# Nanobody design review: a CYTH domain-containing protein from Clostridia

Target sequence: MNKEIERKFAVKYLPENLNVESIVHIKQAFIYRDKLTLIRIRDIKESYPKDKQIYIYTLKTKGDIEYNNNYDVAKKYEIENEIDKELFDKLIKNKISNIIEKTRIKIPIENNLKVEIDIYYDYLEGLLTAEIEFPNEELANKFQKPAWLGKELGYKKLSNRKLAEMTKDEWQKEVTKEMIENNNIIIKQLKDNYNIK

Starting nanobody, numbered sequentially like the target: QVQLQESGGGLVQAGGSLRLSCAASGTVSGITKMGWYRQAPGKEREFVATINSDGDPLYADSVKGRFTISRDNAKNTVYLQMNSLKPEDTAVYYCAVSVTRRSPGLTLRIYWGQGTQVTVSS

Co-folded model of the target and the binder:
């Protein structure tokens, strides 16, 4: 039904002239997992363009995952609904993973693509990623990353599903020093320039 | 547009001190960060220090404890006090100023100075 075609990159530097579409703060955790099914809940607080608070329940099937030379393709059914705070608070008590806390900055780029820059917190502090979701495999194959994106990080190693199950030491072993060495500087630049706490 | 005027570079003996300054003029509303980068011959430009509008500094590990960044928001001027200078600090130092516009959308521009030479002799 829904096809997720994603490529994930390190951030090499913060370029000028980016148009920020939105800034949201996310706290998320998985509350259910089996061989076929993942259930995730998210607390999302938007700070740009306007203050907005929502809570989201997402059910995904773990169906068809196809790998190719350059990126991962996941085919899955996905049901996503807004829930209220009371239900979120009850469901989070039954979490089966770490809480991932991150700030997401959404930046439109050419070809109607968007870069999602994620600044991670807590046990993931120091991790900085840029994700791009593609509408089809042709665009994903043809995509030429802008100079400010670094090495491709790979979906299998650093997906939010995997990160939610890792310790600090485990995720740090999955990255090279080159992939993260400037992250503290770039994160500070993002926070200062876009007023992110 | 923002124009940057750097000063304070020069030749100094190892262990000495210099103070760089950089004044921003022109359309200076929306400055969020001011800072310094440097470039040695044959190397890429590298981060040295920045300071945000609240006065919170950030330093590269190689200069921490020896360099101090400060800013005067009324004059739109940033300073870099460089103490205990080493030959490895020899580079062209560039002032950098970040400006964030919030209308019509949220955008970032970075303005760069022309650079000032710092040479530390052994």
């Amino acid at each position: 039904m829904n096809k997720e075609i994603e490529r994930k990159f390190a951030v090499k530097y913060l370029p000028e002239n980016l148009n920020v579409e939105s800034i949201v703060h996310i706290k998320q955790a998985f509350i259910y997992r089996d061989k076929l099914t993942l259930i995730r809940i998210r607390d999302i607080k938007e700070s740009y363009p306007k203050d907005k608070q929502i809570y989201i329940y997402t059910l995904k099937t773990k169906g068809d995952i196809e790998y190719n030379n350059n990126y991962d393709v996941a085919k899955k059914y996905e049901i996503e609904n807004e829930i209220d705070k009371e239900l979120f608070d009850k469901l989070i008590k039954n979490k089966i993973s770490n809480i991932i806390e991150k700030t997401r900055i959404k930046i439109p780029i050419e070809n109607n693509l968007k870069v999602e820059i994620d600044i991670y917190y807590d046990y993931l502090e120091g991790l900085l990623t840029a994700e791009i979701e593609f509408p089809n495999e042709e665009l994903a194959n043809k995509f030429q990353k802008p100079a400010w994106l670094g090495k491709e990080l790979g979906y299998k190693k650093l997906s939010n599903r995997k990160l939610a199950e890792m310790t600090k030491d485990e995720w740090q072993k999955e990255v090279t020093k080159e992939m993260i060495e400037n992250n503290n500087i770039i994160i500070k630049q993002l926070k200062d320039n876009y007023n992110i706490k | 547009q923002v124009q940057l005027q750097e000063s304070g570079g020069g030749l100094v003996q190892a262990g000495g001190s210099l103070r760089l300054s950089c004044a921003a003029s022109g359309t200076v509303s929306g400055i969020t960060k001011m800072g310094w980068y440097r470039q040695a011959p044959g190397k890429e430009r590298e981060f040295v220090a920045t300071i945000n509008s609240d006065g919170d500094p950030l330093y590269a590990d190689s200069v921490k404890g020896r360099f101090t960044i400060s800013r005067d928001n009324a004059k739109n001027t940033v300073y870099l006090q460089m103490n205990s200078l080493k030959p490895e600090d020899t580079a062209v130092y560039y002032c950098a100023v970040s400006v964030t516009r919030r209308s019509p959308g949220l955008t970032l521009r970075i303005y760069w100075g022309q650079g000032t030479q710092v040479t530390v002799s052994s």

All structures and binding effects here are computational predictions, not experimental measurements.

## 1. K33N

The first candidate edits Lys33 in CDR1. The starting binder has no reliable pose, so the lysine has no assignable contacts.

For this binder, K33N is predicted to help binding greatly, and the candidate becomes the template for further edits. Asn33 hydrogen-bonds to and rests against target Asp192. A short, neutral amide probably fits beside this helix better than a long, charged lysine.

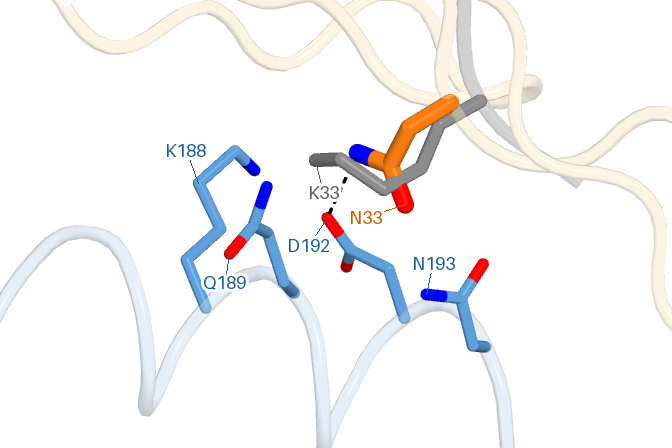
K33N near target Lys188, Gln189, Asp192 and Asn193, with the old side chain gray, the new one orange and target residues blue. Here and below, any dashes link polar atoms that lie close in one sampled model; the text goes by what most predictions agree on, which may be fewer bonds.

## 2. T100Q and L106M

Both edits lie in CDR3. Thr100 hydrogen-bonds to the backbone of target Asn193. Leu106 packs against target Val20, Tyr48 and Tyr194, while its backbone bonds to Val20 and Tyr48.

The pair produces much weaker predicted binding, and the template stays. Both new residues keep the old contacts, but binder Leu108 loses its packing on target Leu18, and binder Trp112 its packing on Glu16. The longer side chains may unsettle the loop, though neither can be blamed individually.

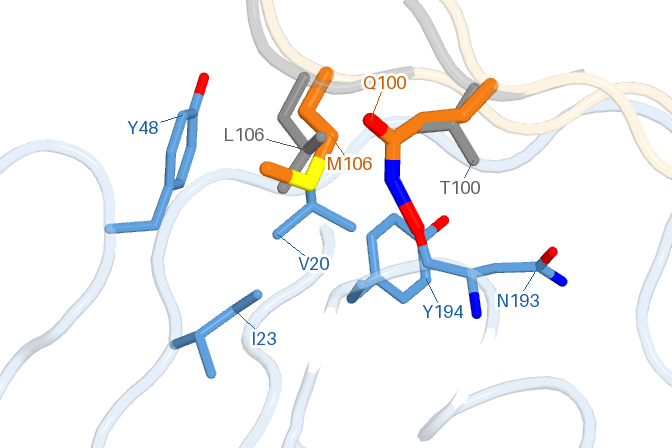
T100Q and L106M with target Val20, Tyr48, Asn193 and Tyr194.

## 3. N33L

This edit replaces Asn33, which bonds to target Asp192, with a nonpolar residue of similar size.

Introducing N33L is expected to lower binding sharply, so it is set aside. No reliable pose remains. Leucine cannot make the side-chain hydrogen bond, which this template may depend on.

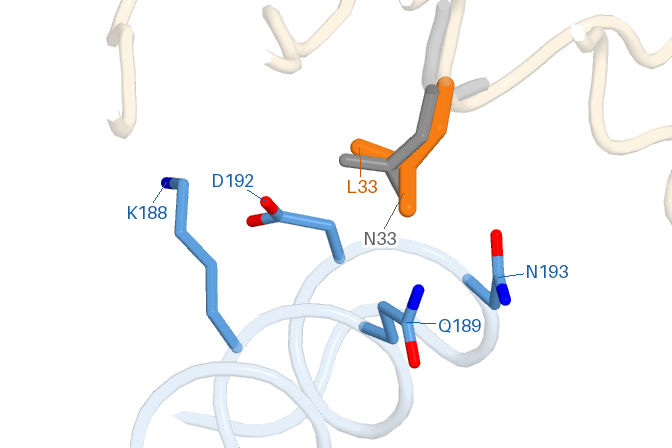
N33L beside target Lys188, Gln189, Asp192 and Asn193.

## 4. P57D and L108N

Pro57 in CDR2 only grazes target Lys188. Leu108 in CDR3 pairs its backbone with target Leu18 and packs against Leu18, Asn193 and Tyr194.

Together the edits are predicted to hinder binding severely, and neither is kept. The binder again has no dependable placement. A polar amide beside Leu18 and Tyr194 is a plausible cause, but replacing the rigid proline could also disturb CDR2.

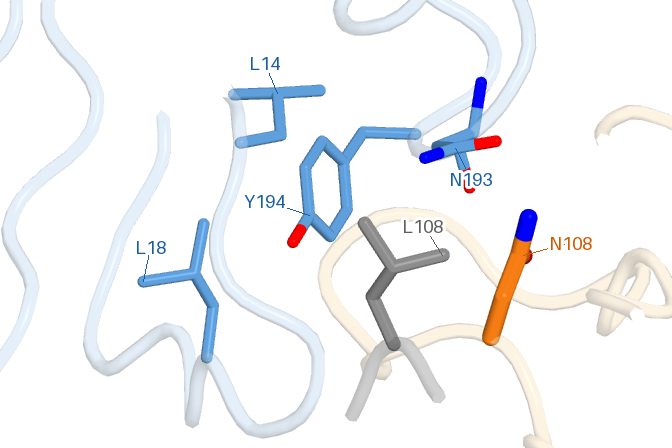
L108N with target Leu14, Leu18, Asn193 and Tyr194.

## 5. N33L and L58N

Asn33 bonds to target Asp192, and Leu58 in CDR2 lies against target Ile185 and Lys188.

The result is tighter predicted binding, and this candidate becomes the template. Leu33 spreads across Gln189, Asp192 and Asn193, while Asn58 retains only Lys188. Binder Thr50 loses its packing on Lys188, and binder Asp56 its backbone hydrogen bond to it.

This candidate differs from candidate 3 only by L58N, so that edit makes Leu33 workable. Releasing Ile185 may let the binder settle differently along the helix. L58N alone is untested.

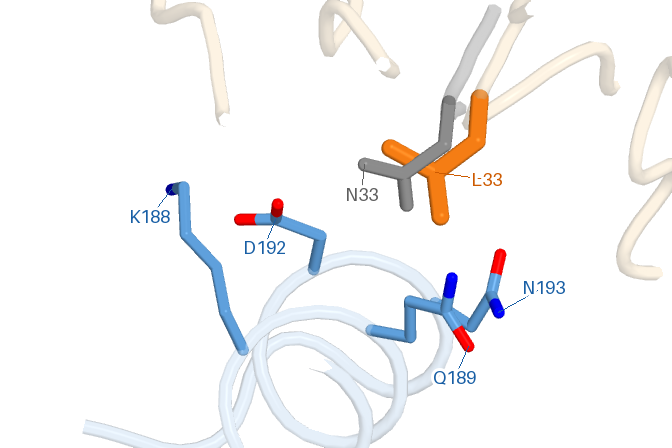
N33L with target Lys188, Gln189, Asp192 and Asn193.

## 6. L33I and I110M

Leu33 covers target Gln189, Asp192 and Asn193. Ile110 in CDR3 packs against target Leu14 and Glu16 and pairs with the Glu16 backbone.

These edits are expected to reduce binding greatly and are dropped. The binder adopts a different pose, with Ile33 against target Tyr57, Leu59 and Ile79, and Met110 against target Tyr32. Moving a branch toward the backbone at 33, or removing one at 110, may spoil the original fit.

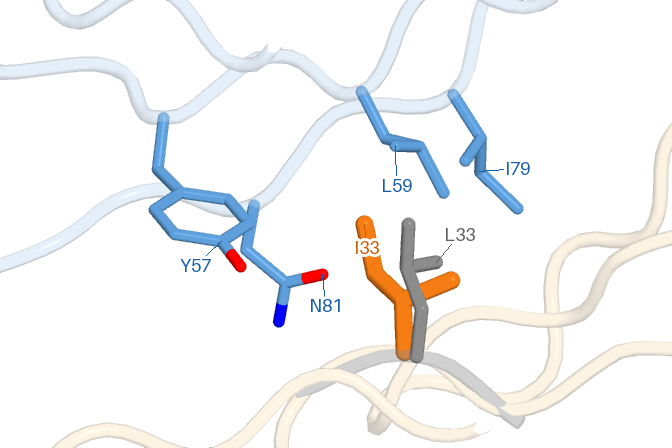
L33I near target Tyr57, Leu59, Ile79 and Asn81, with the old binder laid onto the new pose.

## 7. L106F

Leu106 sits among target Val20, Ile23, Tyr48 and Tyr194, and this edit puts an aromatic ring there.

For this binder, L106F is predicted to hinder binding, and leucine stays. Phe106 keeps those neighbors and adds a backbone bond to target Asn19. Elsewhere, binder Leu108 gains a backbone bond to Asn17 but stops packing on Leu18. Binder Ile110 loses its backbone pairing with Glu16, and Thr100 trades its bond to Asn193 for packing. The ring appears to fit at the expense of the rest of CDR3.

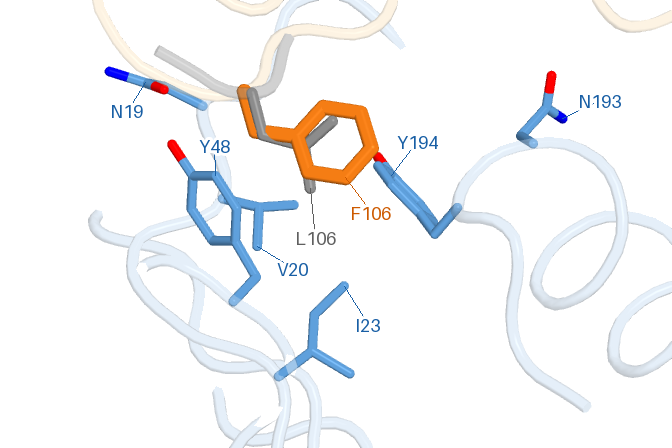
L106F among target Val20, Ile23, Tyr48 and Tyr194.

## 8. G105S and I110F

Gly105 in CDR3 hardly reaches target Tyr48. Ile110 contacts target Leu14 and Glu16.

Predicted binding is essentially unaltered, and the template is retained. Ser105 hydrogen-bonds to target Asn19, and Phe110 still covers Leu14 and Glu16. Binder Ser98 gains a bond to Asn193 as Thr32 loses one, Leu108 shifts its backbone pairing from Leu18 to Asn17, and the salt bridge from binder Glu44 to target Lys12 disappears. The gains and losses may cancel.

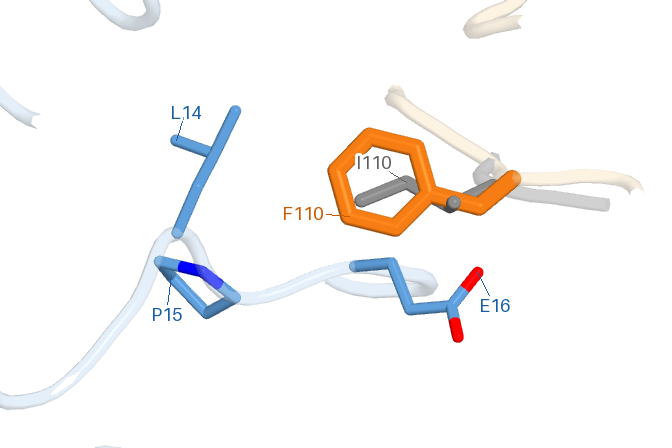
I110F beside target Leu14, Pro15 and Glu16.

## 9. P57W and L108M

Pro57 is marginally in contact with target Lys188, while Leu108 engages target Leu18, Asn193 and Tyr194.

Introducing the pair is expected to lower binding, so neither edit is carried forward. Trp57 adds bulk without gaining contact, and Met108 reproduces leucine's contacts. The losses lie elsewhere: binder Leu33 leaves Asn193, Glu44 loses its bridge to Lys12, and Arg109 its bond to Asn17. This suggests a small shift across the interface.

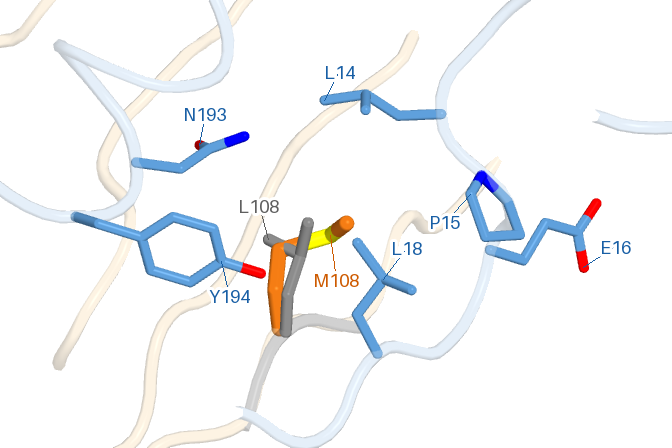
L108M with target Leu14, Leu18, Asn193 and Tyr194.

## 10. N52S and L106Q

Asn52 in CDR2 hydrogen-bonds to and packs against target Asp192. Leu106 fills the patch formed by target Val20, Ile23, Tyr48 and Tyr194.

These edits are predicted to hinder binding severely, and the template stands. No trustworthy pose emerges. Serine may be too short to reach Asp192, and glutamine brings a polar group into hydrophobic surroundings. Either could account for the loss.

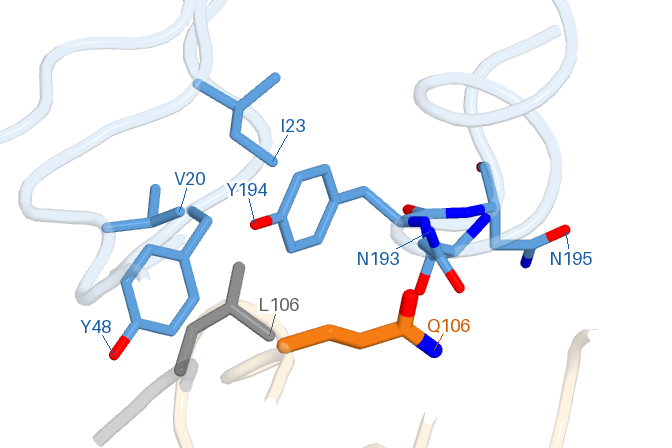
L106Q near target Val20, Ile23, Tyr48 and Tyr194, with the variant laid onto the earlier design's pose.

## 11. T32D

Thr32 in CDR1 hydrogen-bonds to target Asn193 and packs against it.

What T32D produces is far weaker modelled binding, so threonine stays. Asp32 scarcely contacts Asn193, and binder Leu108 loses its packing on Leu18. A new bond from binder Ser98 to Asn193 does not compensate. Candidate 8 loses the Thr32 hydrogen bond with little net effect, so the cost here may also reflect lost packing or a negative charge near target Asp192.

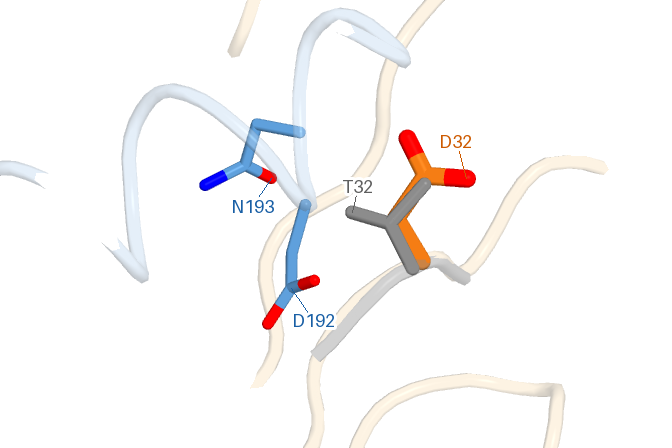
T32D beside target Asp192 and Asn193.

## 12. N58Y and L106M

Asn58 rests on target Lys188, and Leu106 on target Val20, Ile23, Tyr48 and Tyr194.

The combination is expected to lower binding sharply and is not adopted. Tyr58 extends its packing to Asn184 and Ile185, and Met106 keeps leucine's contacts, so the contacts do not explain the drop. Both candidates carrying L106M fare much worse, which casts suspicion on methionine without isolating it.

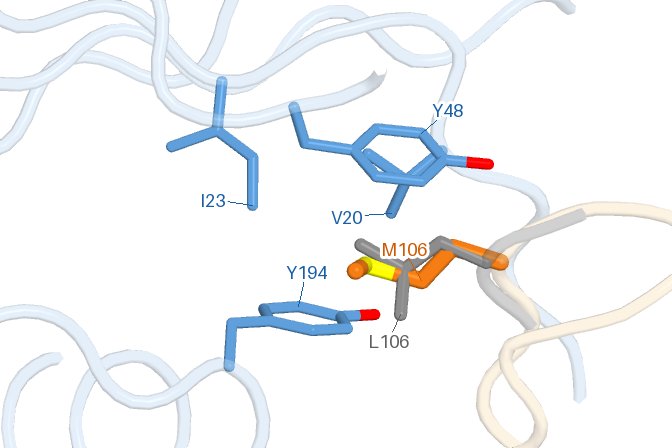
L106M among target Val20, Ile23, Tyr48 and Tyr194.

## 13. S98N and T100V

In CDR3, Ser98 only brushes target Asn193, while Thr100 hydrogen-bonds to that residue's backbone.

For this binder, the pair is predicted to help binding, and it enters the template. Asn98 both bonds to and packs against Asn193, and Val100 packs there too. Binder Leu108 gives up its packing on Asn193 and Tyr194. The longer amide at 98 may take over the polar role while valine preserves threonine's shape, but the credit belongs to the pair.

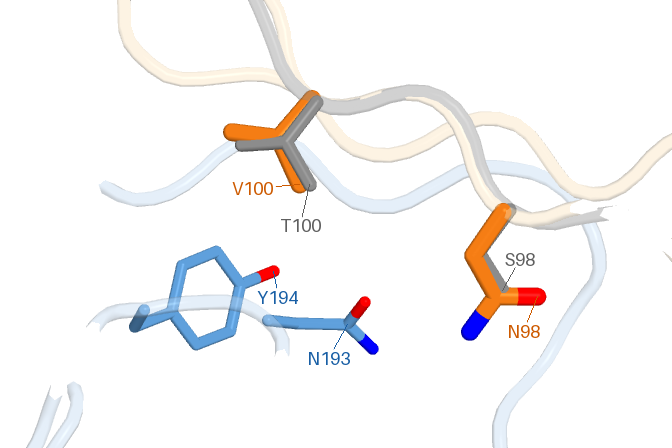
S98N and T100V with target Asn193 and Tyr194.

## 14. N58I and N98W

Asn58 contacts target Lys188, and Asn98 hydrogen-bonds to target Asn193.

The edits produce weaker predicted binding, and both asparagines stay. Ile58 adds packing on Ile185, while Trp98 lies against Asn193 without the hydrogen bond. Binder Arg109 loses its bond to Asn17, and Ile110 its packing on Leu14. Extra hydrophobic surface seems a poor exchange for these interactions.

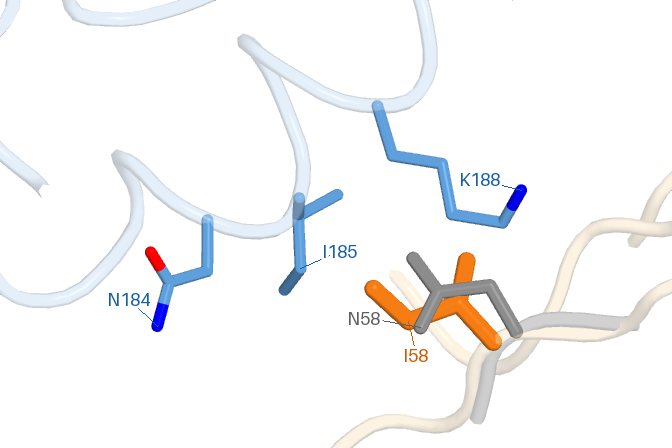
N58I beside target Asn184, Ile185 and Lys188.

## 15. D56G and L106F

Asp56 in CDR2 forms a salt bridge with target Lys188. Leu106 now packs against target Val20, Tyr48 and Tyr194.

Introducing both edits is expected to lower binding, leaving the template unchanged. Gly56 all but loses Lys188. Phe106 reaches Ile23 but drops the backbone bond to Tyr48, while binder Leu108 regains Tyr194. The missing salt bridge probably matters, although L106F is already unfavorable alone in candidate 7.

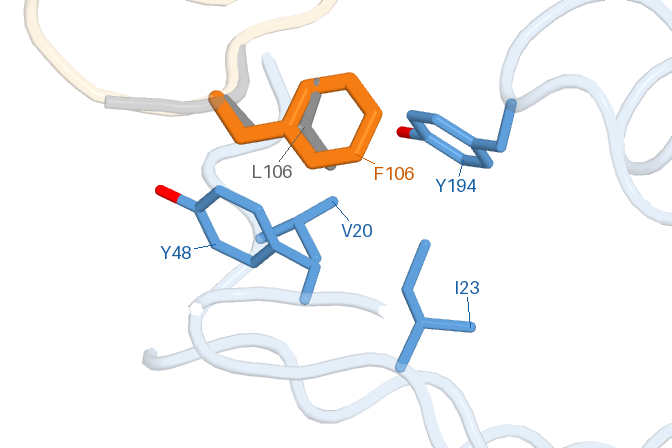
L106F with target Val20, Ile23, Tyr48 and Tyr194.

## 16. L106S and T107V

Leu106 contacts target Val20, Tyr48 and Tyr194, while neighboring Thr107 only skims target Leu18 and Asn19.

This pair is predicted to hinder binding greatly and is discarded. Ser106 keeps the backbone bonds but packs only against Tyr48, and Val107 remains peripheral. Binder Val100, Gly105 and Leu108 pick up contacts, while Glu44 loses its bridge to Lys12 and Ile110 its packing on Leu14. The likeliest cause is that serine leaves the hydrophobic patch underfilled.

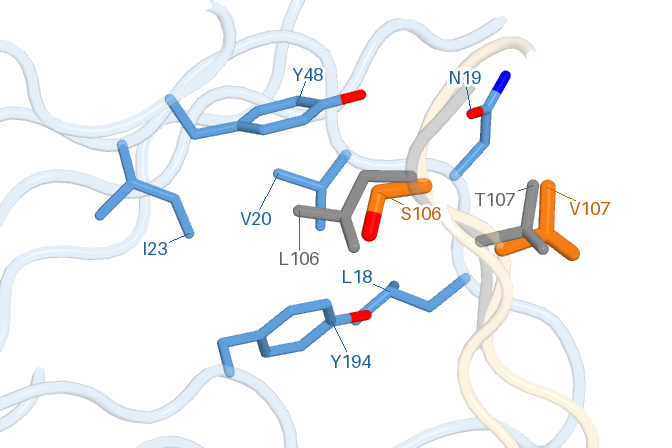
L106S and T107V with target Leu18, Asn19, Val20, Tyr48 and Tyr194.

## What the predictions favor

Candidate 13 is the best design overall, carrying K33L, L58N, S98N and T100V relative to the start. It has a confidently modelled interface and far better predicted binding than the starting nanobody.

Final sequence: QVQLQESGGGLVQAGGSLRLSCAASGTVSGITLMGWYRQAPGKEREFVATINSDGDPNYADSVKGRFTISRDNAKNTVYLQMNSLKPEDTAVYYCAVNVVRRSPGLTLRIYWGQGTQVTVSS

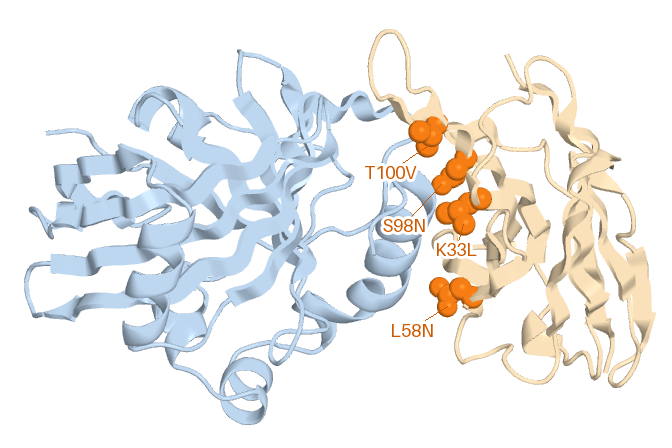
The final complex, with the target pale blue, the binder pale orange and side chains that differ from the start as orange spheres.

Along the target strand and adjoining loop, the predictions favor backbone pairing supported by hydrophobic side chains. Binder Leu106, Leu108 and Ile110 pair with target Val20, Leu18 and Glu16, respectively. Leucine is preferred at 106, against Val20, Tyr48 and Tyr194: phenylalanine is worse alone, and methionine, glutamine and serine appear only in much poorer pairs. Position 110 accepts phenylalanine alongside G105S.

On the target helix, the predictions favor compact polar partners: binder Thr32 and Asn98 for Asn193, Asn52 for Asp192, and acidic Asp56 for Lys188. Leu33 and Val100 supply nonpolar packing, with Leu33 favored only alongside Asn58. Binder Tyr37, Glu44, Phe47, Arg109 and Trp112 also contact the target but are untested by edits.

The predictions argue against aspartate at 32 and, less certainly because the edits are paired, against polar residues at 106 or 108 and larger hydrophobic residues at 58 or 98. Added local contact is a poor guide here, especially when CDR3 loosens elsewhere.